The target is the BTB domain of the Drosophila melanogaster transcription activator GAGA: VDCTLAAGGRSFPAHKIVLCAASPFLLDLLKNTPCKHPVVMLAGVNANDLEALLEFVYRGEVSVDH

The starting design is an 89-residue minibinder: SENYAKKYVKKKIKLAKKRGIEIDKEIILKIISNHYTAHLYFSRLFQKVKNFSPKIKKKAREEYKKQDKEFKKLIEEAKNGKFDYDFDN

Co-folded model of the target and the binder:
């Protein structure tokens, strides 16, 4: 993992390449930080909704881990 | 030039081939549709983020519209048997 999404007091470590496949907007947003492991704060977003979305995205990214 | 949607759909097809899955129109459409769904859900989520400025939210909507157009094009190509998934590696 090389970035984190944070919502509802929970943190979701993620891979930029996976998120950028689903959201080129996140790629552009993450380019504006010098941090090696950027954290994107999603204030007001339901953590369970974010978790479900990430599970859906990662289910579709078969080759990301290994 | 190759767009994000096409690039990542091709990557997923290549992986499916390595896993022994037969690539046909149904599998191609499923892969495209899953990526399109993820794109839509992220776009909706970004409009709910309270710490995003109106300028940032507008930028997210513009990127959504660009990618939405590309995904719809890929879906039509796949339905018509015209999707080029020949991989150079």

The site is largely helical and hydrophobic. The binder's second helix lies against target Leu26, Leu50, Leu53, Phe56 and Val57, and the following loop hydrogen-bonds to the backbone of target Met41 and Ala43. Its third helix covers target Pro24 and Phe25, while its first reaches target Ala21 and Glu61. All structures and binding effects here are computed rather than measured, and may be mistaken. Each step makes substitutions in the baseline, the best binder so far.

Step 1 puts three positive charges on the second helix: Asn34Arg, His35Lys and Thr37Arg. Originally Asn34 grazes target Phe56, His35 grazes target Ala21, and Thr37 rests on target Phe56. Predicted binding is reduced, and the substitutions are dropped. Arg34 hydrogen-bonds to the backbone of target Phe56, Arg37 lies against that same residue, and Lys35 forms a salt bridge with target Glu61. These contacts look favorable and do not explain the loss.

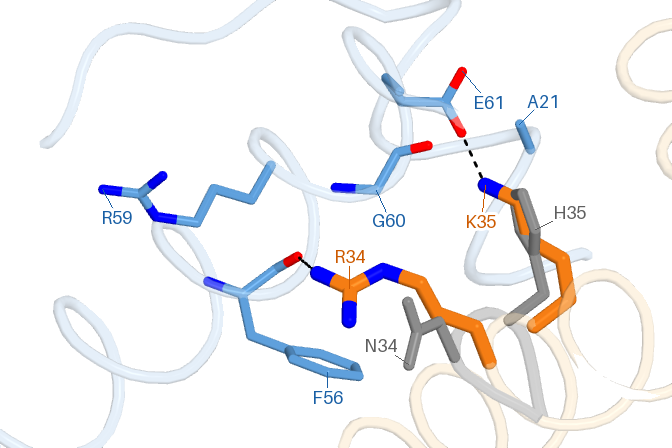
Asn34Arg and His35Lys near target Ala21, Phe56 and Glu61, with old side chains gray, new ones orange and target residues blue. Dashes in these pictures mark polar contacts in a single prediction; some don't hold up in repeat predictions, and the text doesn't count them.

Step 2, Tyr41Ala, removes a second-helix ring that leans on target Leu53. Predicted binding is essentially unchanged, so the baseline keeps tyrosine. Alanine still reaches the same leucine, which suggests that the ring adds little.

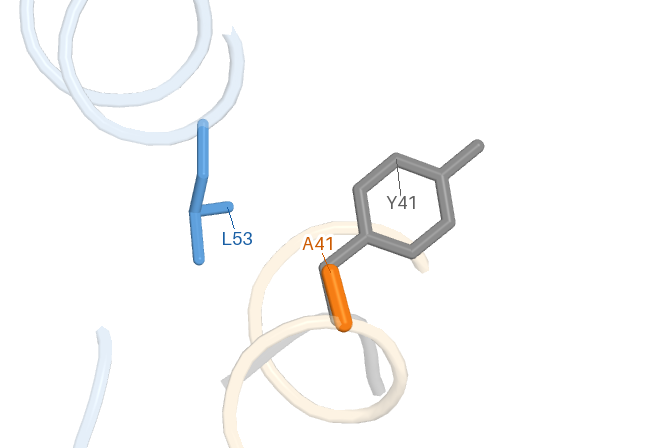
Tyr41Ala beside target Leu53.

Step 3 combines Leu45Met and Glu63Leu. Leu45, in the second helix, touches target Val45 and Leu50, while Glu63, in the third, touches target Pro24 and Phe25. Predicted affinity holds steady, and neither is kept. Met45 adds target Leu42 and Leu53 to its neighbors, whereas Leu63 retains only target Phe25. Flexible, nonpolar methionine seems a fair substitute for leucine.

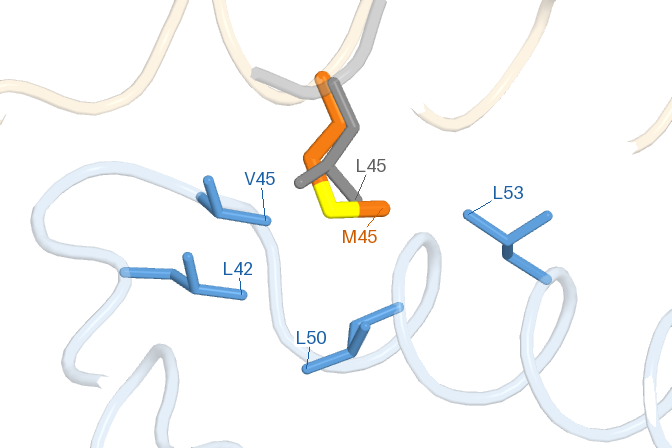
Leu45Met among target Leu42, Val45, Leu50 and Leu53.

In step 4, Lys30Arg alters a second-helix residue with no stable target contact. There is no clear change in predicted binding, and lysine stays. The arginine reaches target His66, but this peripheral contact apparently contributes little.

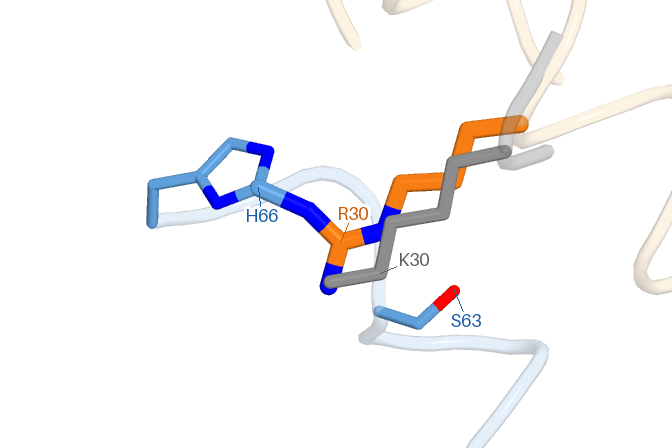
Lys30Arg near target Ser63 and His66.

Step 5 makes two second-helix aromatics aliphatic with Tyr41Ile and Phe46Leu. Tyr41 contacts target Leu53, and Phe46 sits against target Ser23, Phe25 and Leu26. Predicted binding is weaker, so the baseline stands. Ile41 keeps its contact, but Leu46 only brushes the ring's former partners. Since position 41 tolerates alanine, the smaller side chain at 46 is the likelier cause, although it is not tested alone.

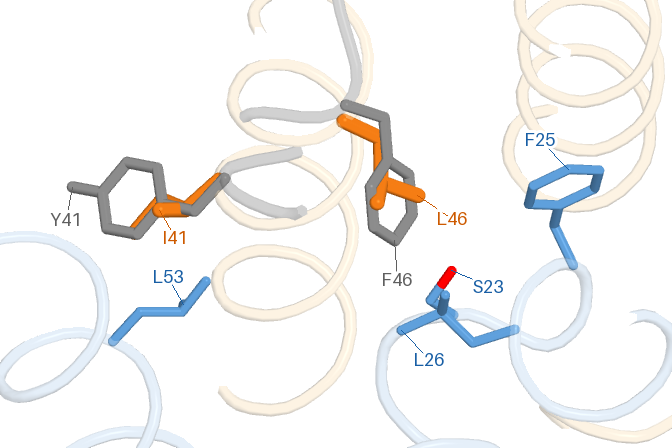
Phe46Leu and Tyr41Ile with target Ser23, Phe25, Leu26 and Leu53.

Step 6 brings Tyr8Leu, Thr37Asn and Leu45Met. Tyr8, in the first helix, meets target Ala21, Thr37 meets target Phe56, and Leu45 meets target Val45 and Leu50. Predicted binding is about the same, and nothing carries forward. Each replacement keeps those partners, with Met45 adding target Leu42, so the new side chains probably do much the same job.

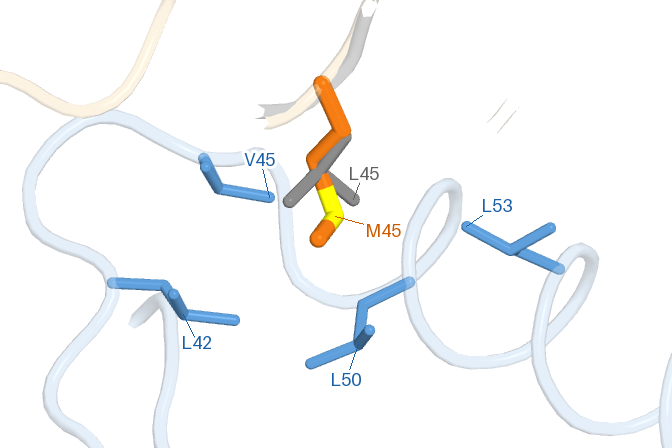
Leu45Met facing target Leu42, Val45, Leu50 and Leu53.

Step 7 pairs Tyr4Thr in the first helix with Ala60Pro in the third. Tyr4 lies on target Pro24 and Leu27, and Ala60 on target Phe25. Predicted affinity decreases, and both are discarded. The short threonine hardly reaches the target. Pro60 still touches target Phe25, but proline lacks the amide hydrogen a helix relies on, so either lost packing or a strained helix could be responsible.

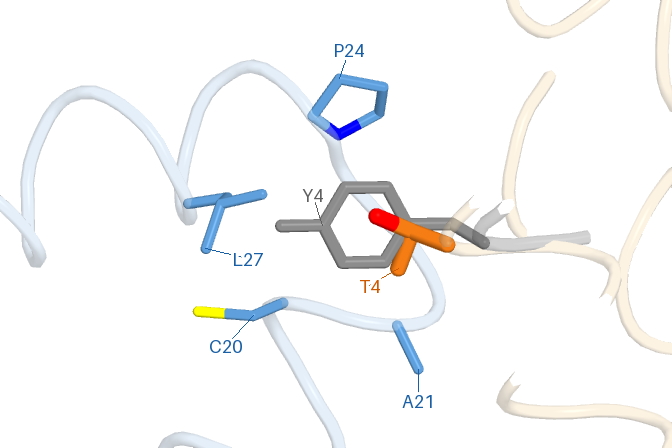
Tyr4Thr near target Cys20, Ala21, Pro24 and Leu27.

Step 8 introduces Tyr4Met, Phe52Glu and Glu63Met. Tyr4 and Glu63 both border target Pro24, and Phe52, in the binder's loop, nestles against target Phe25, Leu29 and Leu42. The set is predicted to diminish binding and is not adopted. Met4 and Glu52 make only glancing contacts, while Met63 touches target Pro24 and Asp28. A carboxylate facing a hydrophobic patch is plausibly costly, though losing the ring at position 4 may also matter.

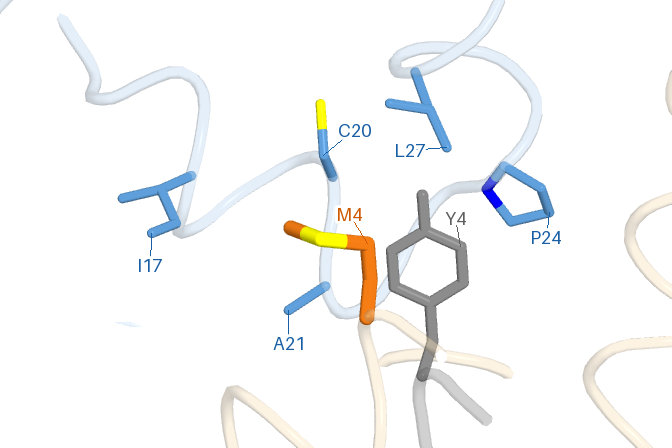
Tyr4Met with target Ile17, Cys20, Ala21, Pro24 and Leu27.

Step 9 tries Leu15Arg, Tyr41Leu and Phe52Met. Leu15, in the first helix, has no lasting target contact, Tyr41 touches target Leu53, and Phe52 spans target Phe25, Leu29 and Leu42. Predicted binding is reduced, leaving the baseline in place. Arg15 finds no partner and Leu41 adds target Phe56, but Met52 keeps only target Phe25. This hints that position 52 needs the breadth of a ring as well as hydrophobicity.

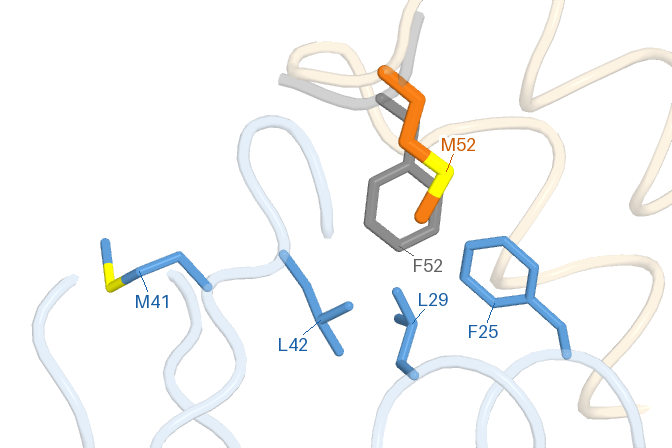
Phe52Met beside target Phe25, Leu29, Met41 and Leu42.

Step 10 changes two neighbors with Leu45Glu and Phe46Tyr. Leu45 contacts target Val45 and Leu50, and Phe46 contacts target Ser23, Phe25 and Leu26. Predicted binding is far weaker, and the pair is rejected. The binder can no longer be placed reliably, so there are no new contacts to read. Burying a charge and a hydroxyl among nonpolar residues would probably strip them of water without compensation.

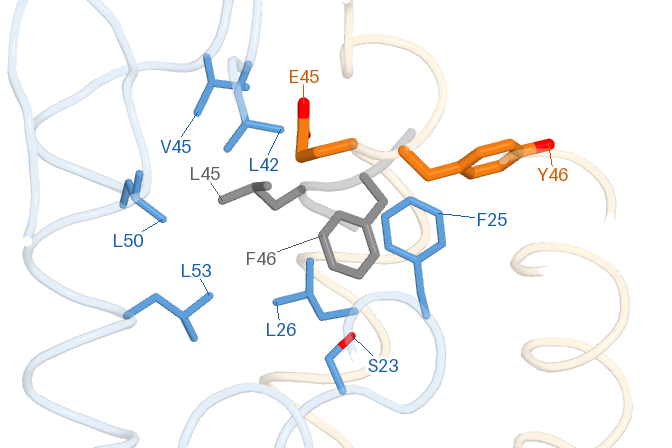
Phe46Tyr and Leu45Glu with target Phe25, Leu26, Val45 and Leu50.

Step 11 makes Tyr4Phe and Lys59Arg. Tyr4 rests on target Pro24 and Leu27, and Lys59, in the third helix, forms a salt bridge with target Asp28. Predicted affinity stays level, and the baseline is retained. Phe4 lies against target Cys20, Ala21 and Pro24, while Arg59 only skims target Phe25 and Asp28. Neither the tyrosine hydroxyl nor the salt bridge appears essential.

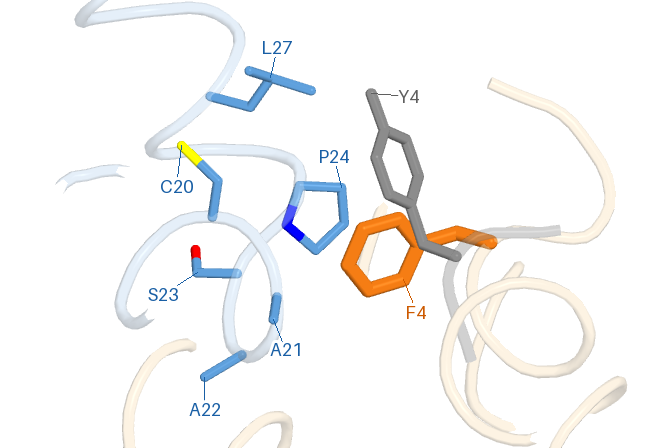
Tyr4Phe near target Cys20, Ala21, Pro24 and Leu27.

Step 12 combines His39Asn, Ala60Asn and Glu63Leu. His39, in the second helix, grazes target Ala22, Ala60 touches target Phe25, and Glu63 touches target Pro24 and Phe25. Predicted binding is improved, and all three enter the baseline. Asn39 sits loosely by target residues 22 to 24, Asn60 and Leu63 lie against target Phe25, and binder Phe46 gains target Leu42. Leucine may suit the target's ring better than glutamate, but it brings no gain alongside Leu45Met in step 3, so the credit belongs to the group.

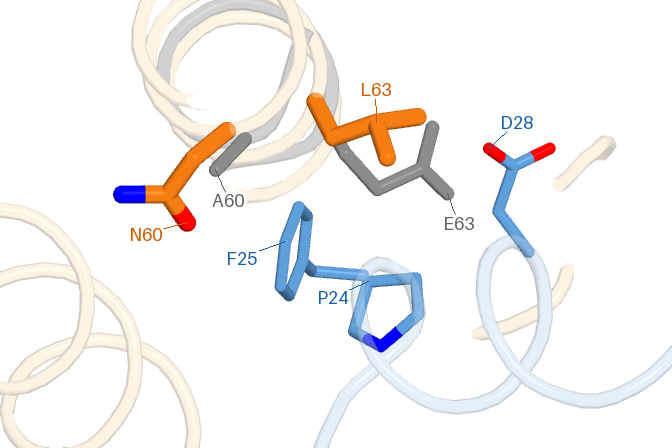
Glu63Leu and Ala60Asn with target Pro24, Phe25 and Asp28.

Step 13, Tyr8Thr, shrinks a side chain that touches target Ala21. Predicted affinity increases, and threonine is carried forward. Thr8 keeps that contact, while elsewhere binder Arg19 forms a salt bridge with target Asp65 and binder Ile31 meets target Val64. The smaller residue may let the binder settle differently, an effect not evident with the intermediate-sized leucine in step 6.

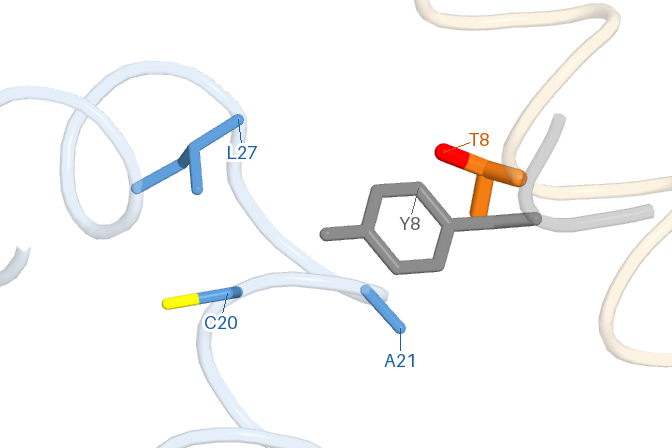
Tyr8Thr beside target Cys20, Ala21 and Leu27.

Step 14 applies Asn34Arg and His35Lys. In this baseline Asn34 rests on target Phe56, and His35 touches target Ala21 and hydrogen-bonds to its backbone. The pair is predicted to boost binding and joins the baseline. Arg34 lies along target Phe56 and Gly60, bonding to the former's backbone, and Lys35 keeps the bond to target Ala21. Binder Lys12 gains bonds to the backbone of target Gly60 and Glu61, though binder Arg19 loses its salt bridge. The added hydrogen bonds may help, yet step 1 includes the same pair and fares worse. Either Thr37Arg or the earlier background could account for that difference.

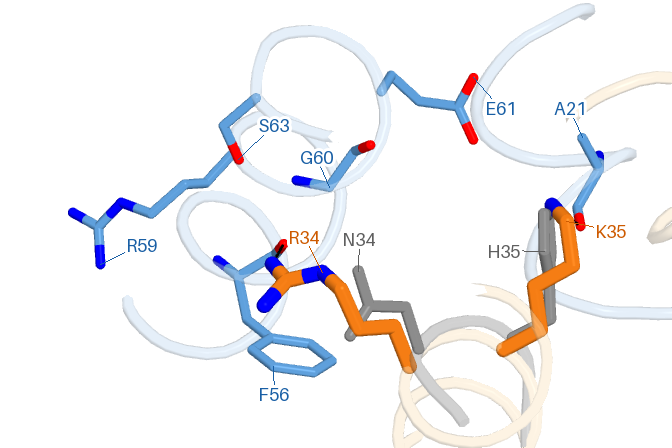
Asn34Arg and His35Lys with target Ala21, Phe56, Gly60 and Glu61.

Step 15 tests Phe52Tyr and Gln67Arg. Phe52 now contacts target Phe25 and Leu42, and Gln67, in the third helix, contacts target Pro24. Predicted affinity decreases sharply, and neither is kept. Tyr52 touches target Phe25 and Leu29 and bonds to the backbone of target Met41, but leaves target Leu42. Arg67 stays on target Pro24, while binder Tyr4 and Lys35 each lose a hydrogen bond. The hydroxyl may displace the ring, although the arginine could share the blame.

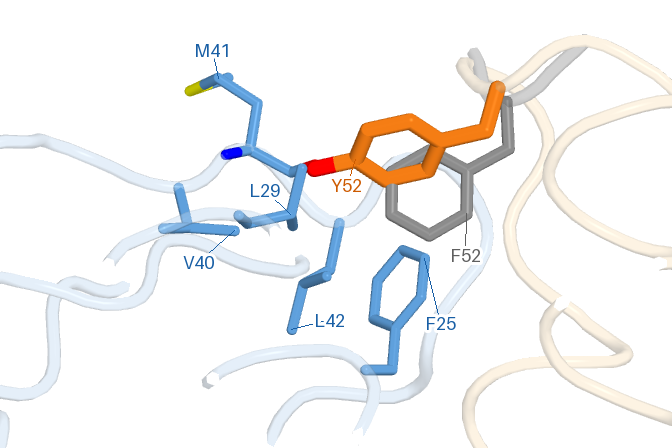
Phe52Tyr among target Phe25, Leu29, Met41 and Leu42.

Step 16 makes Lys30Ser, Ala38Val and Leu45Gln along the second helix. Lys30 brushes target Ser63 and Val64, Ala38 touches target Phe56, and Leu45 sits on target Val45 and Leu50. Predicted binding is weaker, so the baseline remains. Ser30 has no stable partner, Val38 adds target Ala22 and Val57, and Gln45 makes only faint contacts. As in step 10, polarity at position 45 is a likely cost, though crowding by valine is also possible.

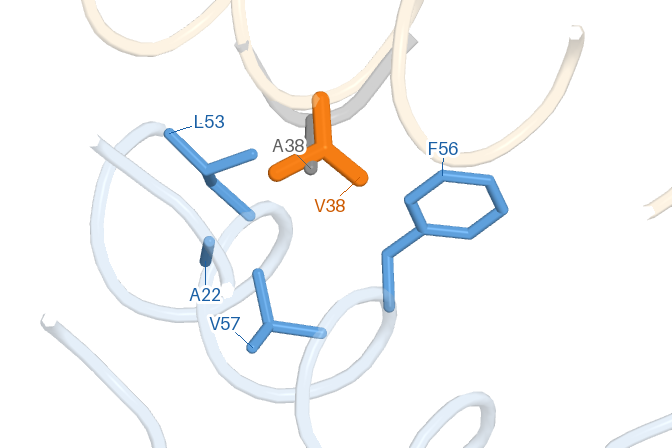
Ala38Val near target Ala22, Leu53, Phe56 and Val57.

The best design carries Tyr8Thr, Asn34Arg, His35Lys, His39Asn, Ala60Asn and Glu63Leu, and its predicted binding is far stronger than that of the start: SENYAKKTVKKKIKLAKKRGIEIDKEIILKIISRKYTANLYFSRLFQKVKNFSPKIKKKNRELYKKQDKEFKKLIEEAKNGKFDYDFDN

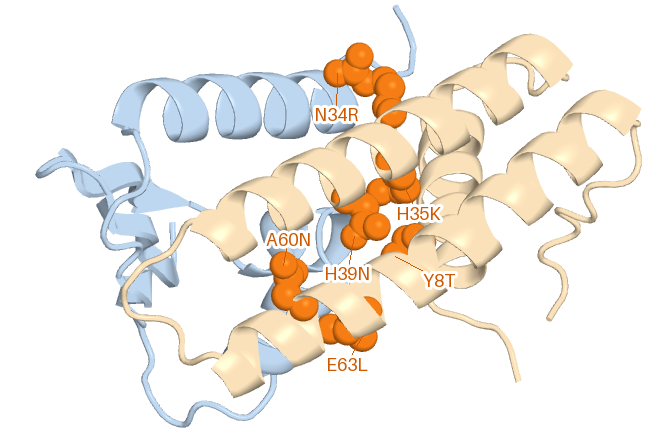
The final complex, with the target pale blue, the binder pale orange and side chains that differ from the start as orange spheres.

Against this target, the predictions favor a hydrophobic center built from binder Phe42, Leu45, Phe46 and Phe52. Phe42 is never varied, so its role is inferred from contacts alone, as is that of the backbone bonds made by binder Lys50 and Asn51. Position 45 appears to accept leucine or methionine, positions 46 and 52 do best with phenylalanine, and position 4 does best with an aromatic ring. Position 41 can be as small as alanine.

Around that center, the predictions favor threonine at binder position 8, the group of Asn39, Asn60 and Leu63 near target Pro24 and Phe25, and, in that setting, binder Arg34 and Lys35 donating hydrogen bonds to the target backbone. Judging from combined substitutions, they disfavor polar or charged side chains at 45, smaller or hydroxyl-bearing replacements at 46 and 52, and possibly proline at 60 and arginine at 37 or 67.